Design review of a minibinder for a pyruvyl transferase family protein

A methionine on a surface loop, with a tyrosine beside it and arginines nearby, is the landmark of this site. The target is a polysaccharide pyruvyl transferase family protein from Eubacteriales, possibly a single domain of it, and the binder is a helical protein of 91 residues. The structures and all reported effects on binding come from computation, not experiment.

Target sequence: MELTKQIGVLRNRKTLDGRKADRNKVNLEYWNFNENLGDLLAPVVTQWMLHRLGLDLSREAAKPCHLMTIGSVLGLGVFDAVIWGSGVNSFAHVGRVTTQKGYRKLDIRAVRGPITAQVLRENGYTCPQIYGDPAILLPLIYPGRRPEKKKKYVVIDHYMKRKTTGDDRLSIRTGDYRTFLDKILEAEVVYSSSLHGIILAESYGVPSVFLRQGMEEEMLKYYDWYFATGRYEVRSATSLAEAKETEPMKLPELEELREGLLQSFPYDLWIGQKAGRRKCE

Starting binder sequence: DKKKAKKLFKKVLKDLAKAINAKGVEKLRKLVIKFLKSFIKYLKSLGGKTRAFVFETKGYLRWVENNPDYDKESLQIILNEVIVNVEFFLL

Modelled complex:
């Protein structure tokens, strides 16, 4: 057996976090090594999509596989995968995709944005023009409390920064998305270094300013998000003081992206290809 | 040189194991820095194919060095991000 074929078999036996993959199920792959709210929404959104048809993640699959939904995890892992909304994390991950194209098979149903799509197409993958981070579906899942605005702003730090406490801070290092979203909704504006802090605020109609925190290698994912929403003139700040003087980005129109995600969810992995019926002429 | 790269990768795995087992934030910080430096050296030994990994790993190193007040959780987050990259080279 060729080394490439033998490596391929081994690659698909493990999940991203090193567990044995279930050969009879869709294995949902997301960043679960630590609490990062955006990544922890992957099972929330995926299960919600499945429940709409009376399905769930535990059901035996018609097409067992690895599935990536939310997160900048597309270039991670070595397994073949179905992609619904994931994106590349950084310019370094462009190099990962280049290396992976020699062995990794991807079934791409949607990607976070057009920069991820371009990276994939340049490496020979078929990539549809269906964009959006699936976290934008959260308002359909949890509409949120509609509190009176209690705060002028909140600051969401990058998840690699030390967890800070303060009346003006909201930590992304949590799994409690309902409390997190309720806190966003209490604020007039969000200053966020976290990509999902930006996406969630804007998905709920709360203006945001991108607050850079010095990890320039990750800039790809932020532009991928803004470009997915047709916003090409990106404003950002490098300090809280500057952020308070920066006009928030125009809120995006998300209905087209949401519809694309809803229509592209890979239900066929569980129930097989939808049987088509030609209309009688 | 394949022999040099294999020796360097063995050092990467050793430094990683020490960082994973570190007790206390100050020791963890030192061992994370040591691990990141050894991984950069290994990556450089592989030539231009790994340029993107060198760039990313240098970014993590800069962030650790510029943030002396990182807590244990922040250092562990960085470690977990780079572990996924190390696993790519085990294949």
């Amino acid at each position: 057996m060729e080394l490439t074929k033998q490596i391929g078999v081994l690659r698909n036996r493990k999940t991203l976090d090193g567990r044995k993959a279930d050969r009879n199920k869709v294995n949902l792959e997301y960043w679960n090594f630590n609490e990062n709210l955006g990544d922890l929404l992957a099972p929330v959104v995926t299960q919600w999509m499945l429940h709409r048809l009376g399905l769930d993640l535990s059901r035996e699959a018609a097409k067992p596989c690895h599935l990536m939904t939310i997160g900048s995890v597309l270039g991670l892992g070595v397994f073949d995968a179905v992609i619904w909304g994931s994106g590349v994390n950084s310019f370094a991950h462009v190099g990962r995709v280049t290396t992976q194209k020699g062995y990794r098979k991807l079934d791409i149903r949607a990607v976070r944005g057009p920069i991820t799509a371009q990276v994939l197409r340049e490496n020979g993958y078929t990539c549809p023009q269906i964009y959006g981070d699936p976290a934008i579906l959260l308002p359909l899942i949890y509409p949120g409390r509609r509190p009176e605005k209690k705060k002028k702003y909140v600051v969401i730090d990058h998840y690699m920064k030390r967890k800070t406490t303060g009346d003006d801070r909201l930590s992304i290092r949590t799994g409690d998305y309902r409390t997190f979203l309720d806190k966003i909704l209490e604020a007039e504006v969000v200053y966020s270094s976290s990509l999902h802090g930006i996406i969630l605020a804007e998905s709920y109609g709360v203006p945001s300013v991108f607050l850079r925190q010095g990890m320039e290698e990750e800039m790809l994912k932020y532009y991928d998000w803004y470009f997915a929403t047709g916003r090409y003139e990106v404003r950002s700040a490098t300090s809280l003081a500057e952020a308070k003087e920066t006009e928030p980005m125009k809120l995006p129109e998300l209905e087209e992206l949401r519809e694309g995600l809803l229509q592209s969810f890979p239900y066929d992995l569980w129930i097989g290809q939808k049987a088509g019926r030609r209309k009688c002429e | 040189d394949k022999k040099k790269a294999k020796k360097l990768f063995k050092k990467v795995l050793k430094d990683l194991a020490k960082a994973i087992n570190a007790k206390g934030v100050e020791k963890l910080r030192k061992l994370v820095i040591k691990f990141l430096k050894s991984f950069i050296k290994y990556l450089k030994s592989l030539g231009g194919k790994t340029r993107a990994f060198v760039f990313e790993t240098k970014g993590y190193l800069r962030w650790v060095e510029n943030n002396p007040d990182y807590d244990k959780e922040s250092l562990q987050i960085i470690l977990n991000e780079v572990i996924v990259n190390v696993e790519f080279f085990l294949l």

In the starting model, that methionine, target Met160, lies against binder Trp63, Tyr70, Ile77 and Ile78. The binder's third and fourth helices and the loop between them form most of the interface, which extends to target Trp31, Phe33 and the helix bearing Ala92 and Arg96. Every edit is to the binder. Each mutant is built on, and compared with, the best design so far, called the reference.

Mutant 1. The variant assessed first carries Ala52→Asn and Glu56→Asn, and its predicted binding is far weaker than that of the reference. In the starting design these third-helix residues rest against target Gly95 and Ala92, respectively. The mutant cannot be placed on the target with confidence, so its contacts are unknown. Asparagine is polar and a poor helix former, which may suit this close approach of helices badly, but neither edit can be blamed alone. Both are dropped.

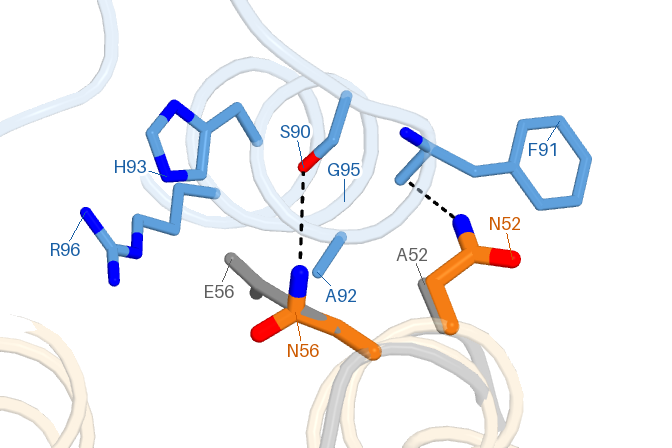
Ala52→Asn and Glu56→Asn near target Ala92, Gly95 and Arg96, with old side chains in gray, new ones in orange and target residues in blue. The close-ups each come from a single predicted structure, whose polar contacts are dashed; only those that persist from model to model count as bonds in the text.

Mutant 2. For Val84→Ser, predicted binding is lower. Valine, on the fourth helix, packs against the ring of target Phe33, and with serine the model finds no reliable docking arrangement. A small hydroxyl side chain is probably a poor substitute for branched hydrocarbon against an aromatic surface. Val84 stays.

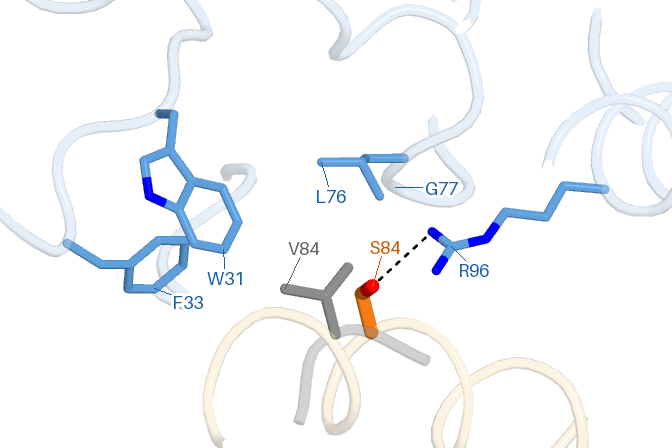
Val84→Ser beside target Trp31, Phe33 and Leu76.

Mutant 3. With Ser74→Asp, the binder is expected to bind better. The serine, early in the fourth helix, hydrogen-bonds to target Arg173 and the backbone of target Met160. Aspartate instead forms salt bridges with target Arg162 and Arg173, while binder Tyr70 picks up a hydrogen bond to the Met160 backbone. Binder Asp71 switches its salt bridge from Arg173 to Arg162, and binder Glu73 stops packing against Arg173. A negative charge between these arginines plausibly explains the gain, and this mutant becomes the reference.

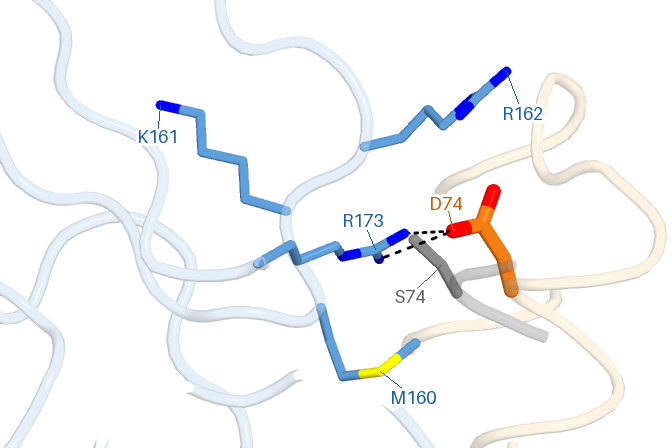
Ser74→Asp with target Met160, Arg162 and Arg173.

Mutant 4. The Phe53→His variant is predicted to bind more strongly than the reference. On the third helix, phenylalanine lies against target Ala92 and Arg96, whereas histidine touches only Ala92. The lost contact does not itself explain an improvement, though a smaller, more polar ring may be easier to accommodate near the charged arginine. His53 is carried forward with Asp74.

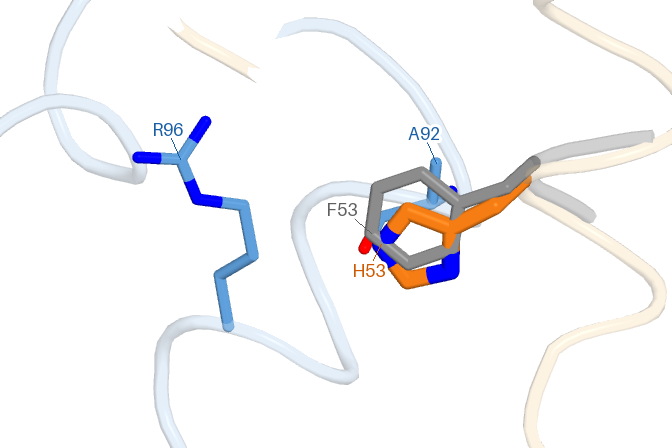
Phe53→His next to target Ala92 and Arg96.

Mutant 5. For Val32→Leu together with Asn85→Asp, computed binding drops. Binder position 32, on the second helix, has no lasting contact with the target in either form. On the fourth helix, the hydrogen bond from Asn85 to target Arg96 becomes a salt bridge, and elsewhere binder Trp63 loses its packing on target Met215. This pair alone cannot show which edit is responsible, and neither is kept.

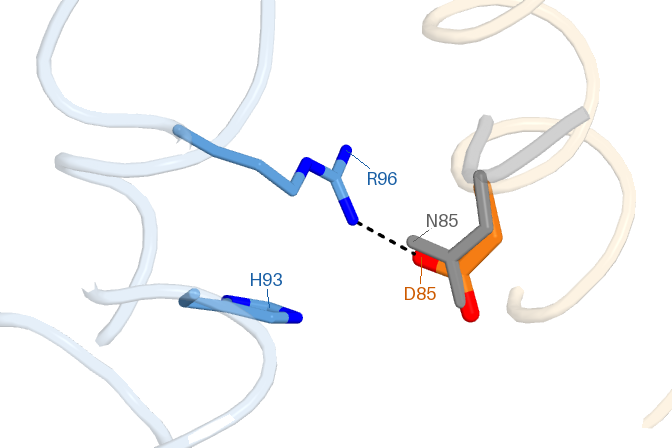
Asn85→Asp, one edit of the pair, with target His93 and Arg96.

Mutant 6. As for Asn85→Asp by itself, the binder again ends up binding worse in the prediction. The same salt bridge to target Arg96 replaces the hydrogen bond, so this edit is unfavorable even without Leu32. One possible reason is that a partly enclosed carboxylate pays more for shedding water than the arginine returns. An opposite charge nearby does not guarantee a benefit, and the neutral Asn85 remains.

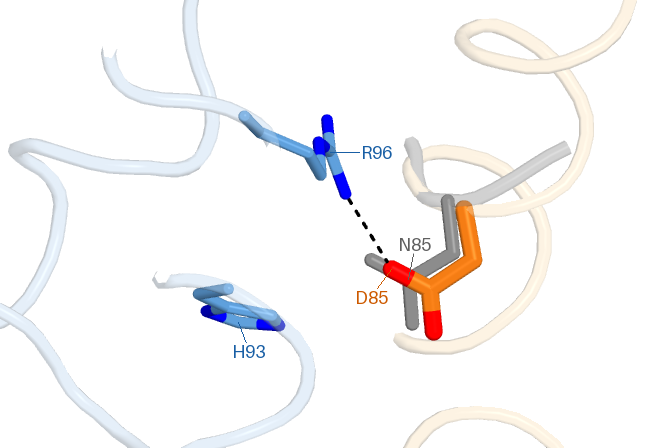
The single edit Asn85→Asp with target His93 and Arg96.

Mutant 7. The Glu26→Lys variant has far weaker modelled binding than the reference. Neither side chain, on the binder's second helix, makes a steady contact with the target, so the contacts offer no explanation. The charge reversal might disturb the binder's own fold or its attraction to an arginine-rich site. Glu26 is retained.

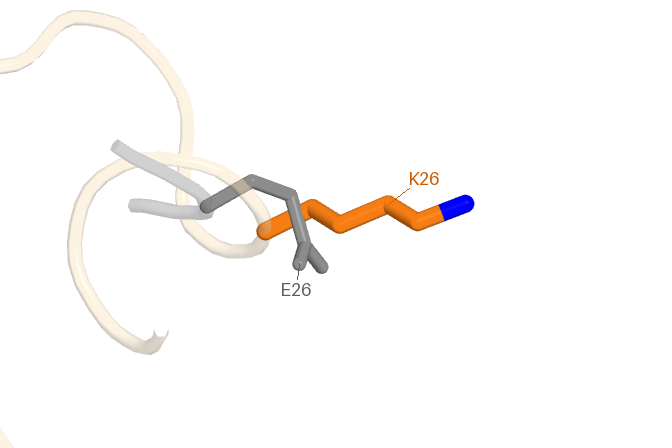
Glu26→Lys, with no target residue near enough to be drawn.

Mutant 8. For His53→Tyr, predicted binding goes down. Tyrosine keeps the contact with target Ala92 and adds both packing and a hydrogen bond to target Arg96, but binder Trp63 comes away from target Met215. Phenylalanine also trails histidine here, which suggests that a large aromatic ring fits poorly despite its extra contacts. The reference keeps His53.

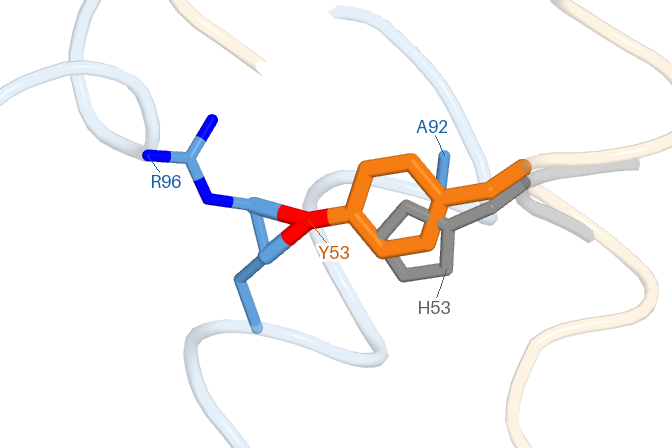
His53→Tyr beside target Ala92 and Arg96.

Mutant 9. With Ala52→Met and Trp63→Tyr, both on the third helix, the binder is expected to bind far worse. Methionine touches the same target residues as alanine does in the reference, Phe91 and Ala92. Tryptophan packs on target His158, Met160 and Met215 and hydrogen-bonds to the backbone of target Glu216. Tyrosine keeps both methionines, trades His158 for target Gly214 and bonds to the Met215 backbone instead. Binder Arg62 gains a salt bridge with target Glu217, while binder Tyr70 loses its packing on Met160. Crowding at 52, a smaller ring at 63, or both could be at fault, and the pair is discarded.

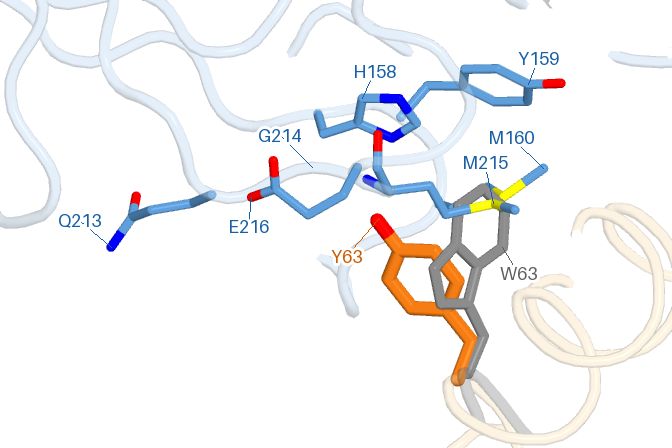
Trp63→Tyr among target His158, Met160, Gly214, Met215 and Glu216.

Mutant 10. The variant combining Leu16→Ala and His53→Asp has stronger predicted binding than the reference. Binder position 16, on the first helix, makes no stable target contact before or after. At 53, packing against target Ala92 gives way to a salt bridge with target Arg96. A short acidic side chain fits the earlier preference for less bulk and more polarity here, although an indirect contribution from Ala16 cannot be excluded. Both edits join Asp74 in the new reference.

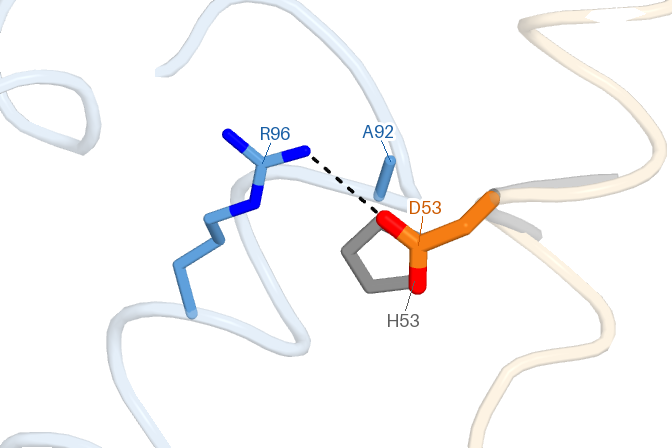
His53→Asp with target Ala92 and Arg96.

Mutant 11. For Glu81→Leu, computed binding holds about steady. The fourth-helix glutamate packs on target Trp31 and Tyr159 and hydrogen-bonds to the latter, while leucine touches only Trp31. Binder Asn80 also comes to rest on Trp31, and binder Glu73 loses its salt bridge with target Arg173. Nonpolar packing on the tryptophan may offset the missing polar interactions. With no clear gain, Glu81 stays.

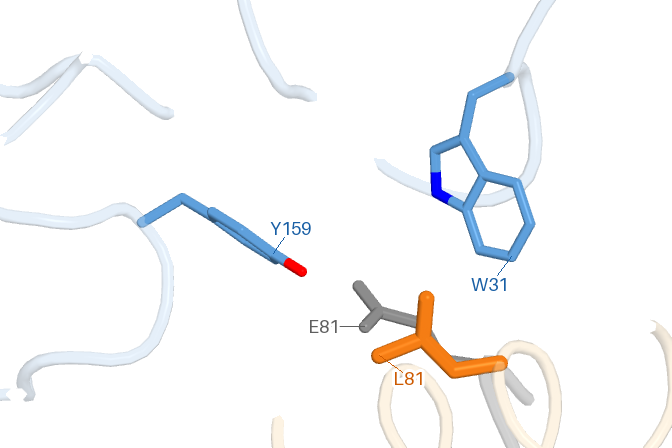
Glu81→Leu near target Trp31 and Tyr159.

Mutant 12. As for Ile77→Tyr, the model has the binder binding far worse. Both side chains reach from the fourth helix to target Asn34, Tyr159 and Met160. With the larger ring in place, however, binder Glu81 loses its packing and hydrogen bond with Tyr159, which bonds to binder Glu73 instead. The likely reading is that isoleucine already fills this space and tyrosine disrupts its neighbors. The edit is rejected.

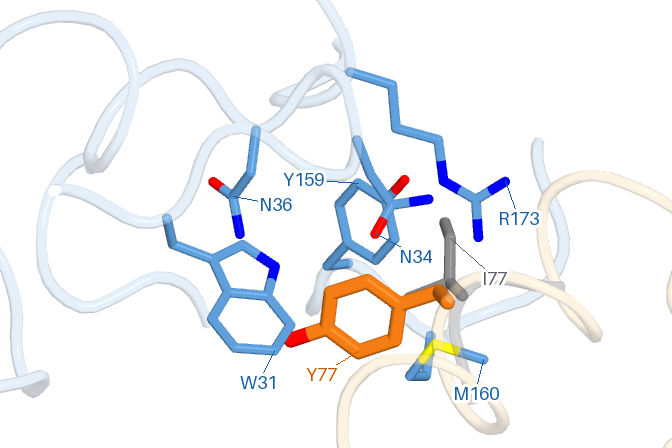
Ile77→Tyr among target Trp31, Asn34, Tyr159 and Met160.

Mutant 13. The Ile78→Asn variant is predicted to bind more weakly than the reference. Asparagine still touches target Met160 from the fourth helix, but offers a polar amide where isoleucine offers hydrocarbon. Binder Tyr60 replaces Tyr70 in packing on Met160, binder Trp63 adds contacts with target Lys161 and Gly214, and the salt bridge from binder Glu73 to target Arg173 disappears. The methionine seems to prefer a nonpolar partner, and Ile78 is kept.

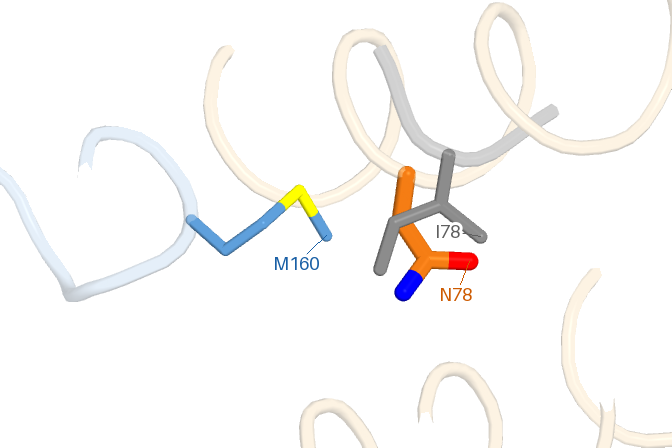
Ile78→Asn against target Met160.

Mutant 14. For Asp71→Glu with Phe88→Trp, predicted binding is much lower. In the binder's loop, Asp71 has no steady target contact in the current reference, whereas glutamate reaches target Arg162 and forms a salt bridge. Late in the fourth helix, Phe88 packs on target Arg96, Thr99 and Gln100, and tryptophan exchanges Thr99 for target Val78. Binder Asp74 and Asn80 gain packing on target Arg162 and Trp31, respectively. Meanwhile binder Trp63 leaves target His158, binder Asp69 leaves Arg162, and binder Tyr70 loses its hydrogen bond to the target Met160 backbone. Either enlargement could unsettle the fit, and neither is adopted.

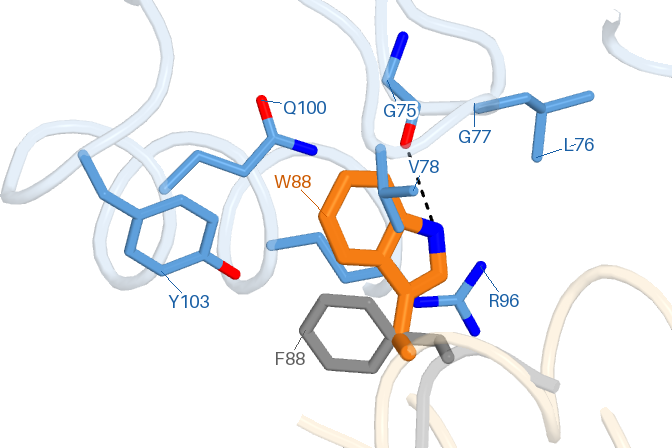
Phe88→Trp with target Val78, Arg96, Gln100 and Tyr103.

Mutant 15. With Glu56→Asp and Leu90→Tyr, the binder is expected to bind far worse. Glu56 hydrogen-bonds to target Ser90 and packs on target Ala92, while the shorter aspartate bonds to target His93 instead. Leu90, at the end of the fourth helix, only grazes target Ile7, and tyrosine finds no steady partner. The whole binder shifts: its Phe88 leaves target Arg96 and Gln100 for target Leu16, and its Glu87 and Phe89 meet target Ile7 and Leu76, respectively. This displacement may account for the loss, but it cannot be traced to one edit. The reference is unchanged.

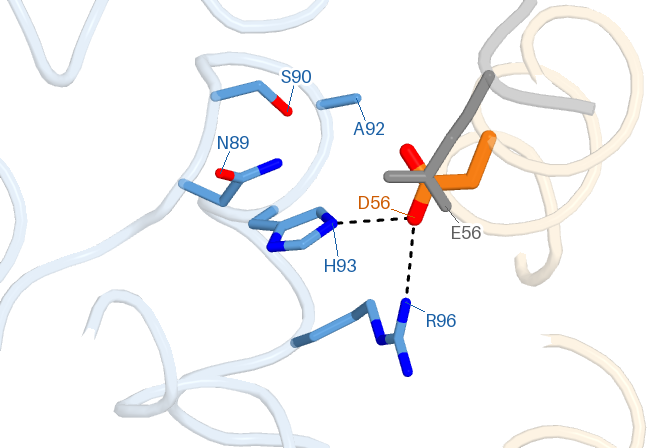
Glu56→Asp near target Ser90, Ala92 and His93.

Mutant 16. The Trp63→Phe variant shows weaker computed binding than the reference. Like tyrosine earlier, phenylalanine keeps target Met160 and Met215 but touches target Gly214 in place of His158. The salt bridge from binder Glu73 to target Arg173 is also lost. Tryptophan's broader ring system probably spans this patch better than a single ring can, and Trp63 stays.

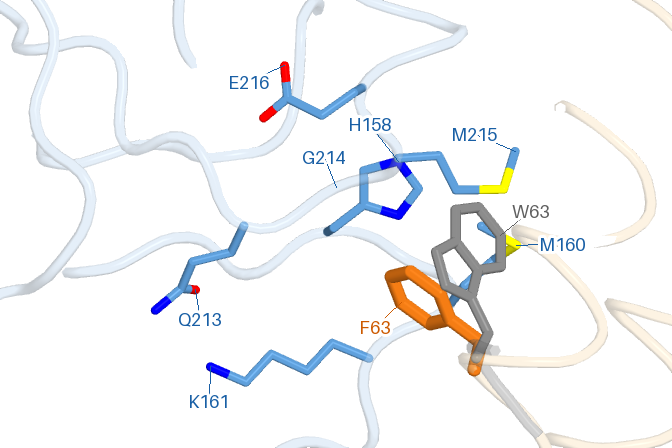
Trp63→Phe among target His158, Met160, Gly214 and Met215.

The best design overall is mutant 10, which differs from the start by Leu16→Ala, Phe53→Asp and Ser74→Asp. Its predicted binding is far stronger than that of the starting design, and its interface is modelled with confidence.

Final binder sequence: DKKKAKKLFKKVLKDAAKAINAKGVEKLRKLVIKFLKSFIKYLKSLGGKTRADVFETKGYLRWVENNPDYDKEDLQIILNEVIVNVEFFLL

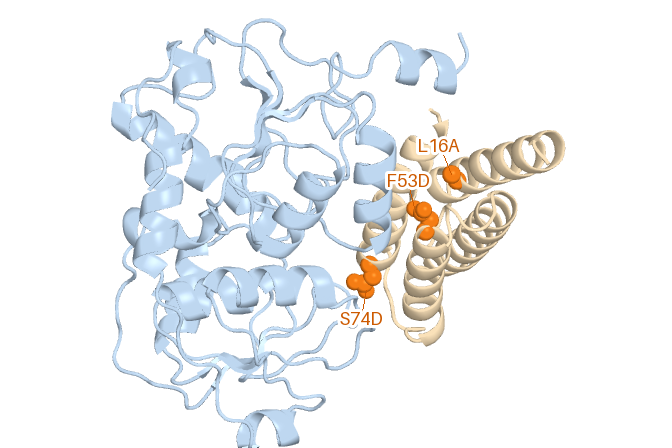
The whole final complex, with the target in pale blue, the binder in pale orange and the side chains that differ from the start as orange spheres.

The predictions favor a binder that covers target Met160 with well-fitted hydrophobic side chains: tryptophan at 63 and isoleucine at 77 and 78, accompanied by Tyr70. Further along, they favor valine over serine at binder position 84, against target Trp31, Phe33 and Leu76. Binder position 81 accepts either glutamate or leucine. Binder Ala52, Glu56 and Phe88 are sensible to keep, although each is tested only in a paired edit.

Charge is favored at particular positions. Aspartate suits binder position 74, facing target Arg173, and appears to suit 53, facing target Arg96, yet that same Arg96 is better met by neutral asparagine at binder position 85. The predictions argue against large aromatic rings at 53 and 77, a smaller ring at 63, small polar replacements at 78 and 84, and a positive charge at 26, even though that position lies away from the interface.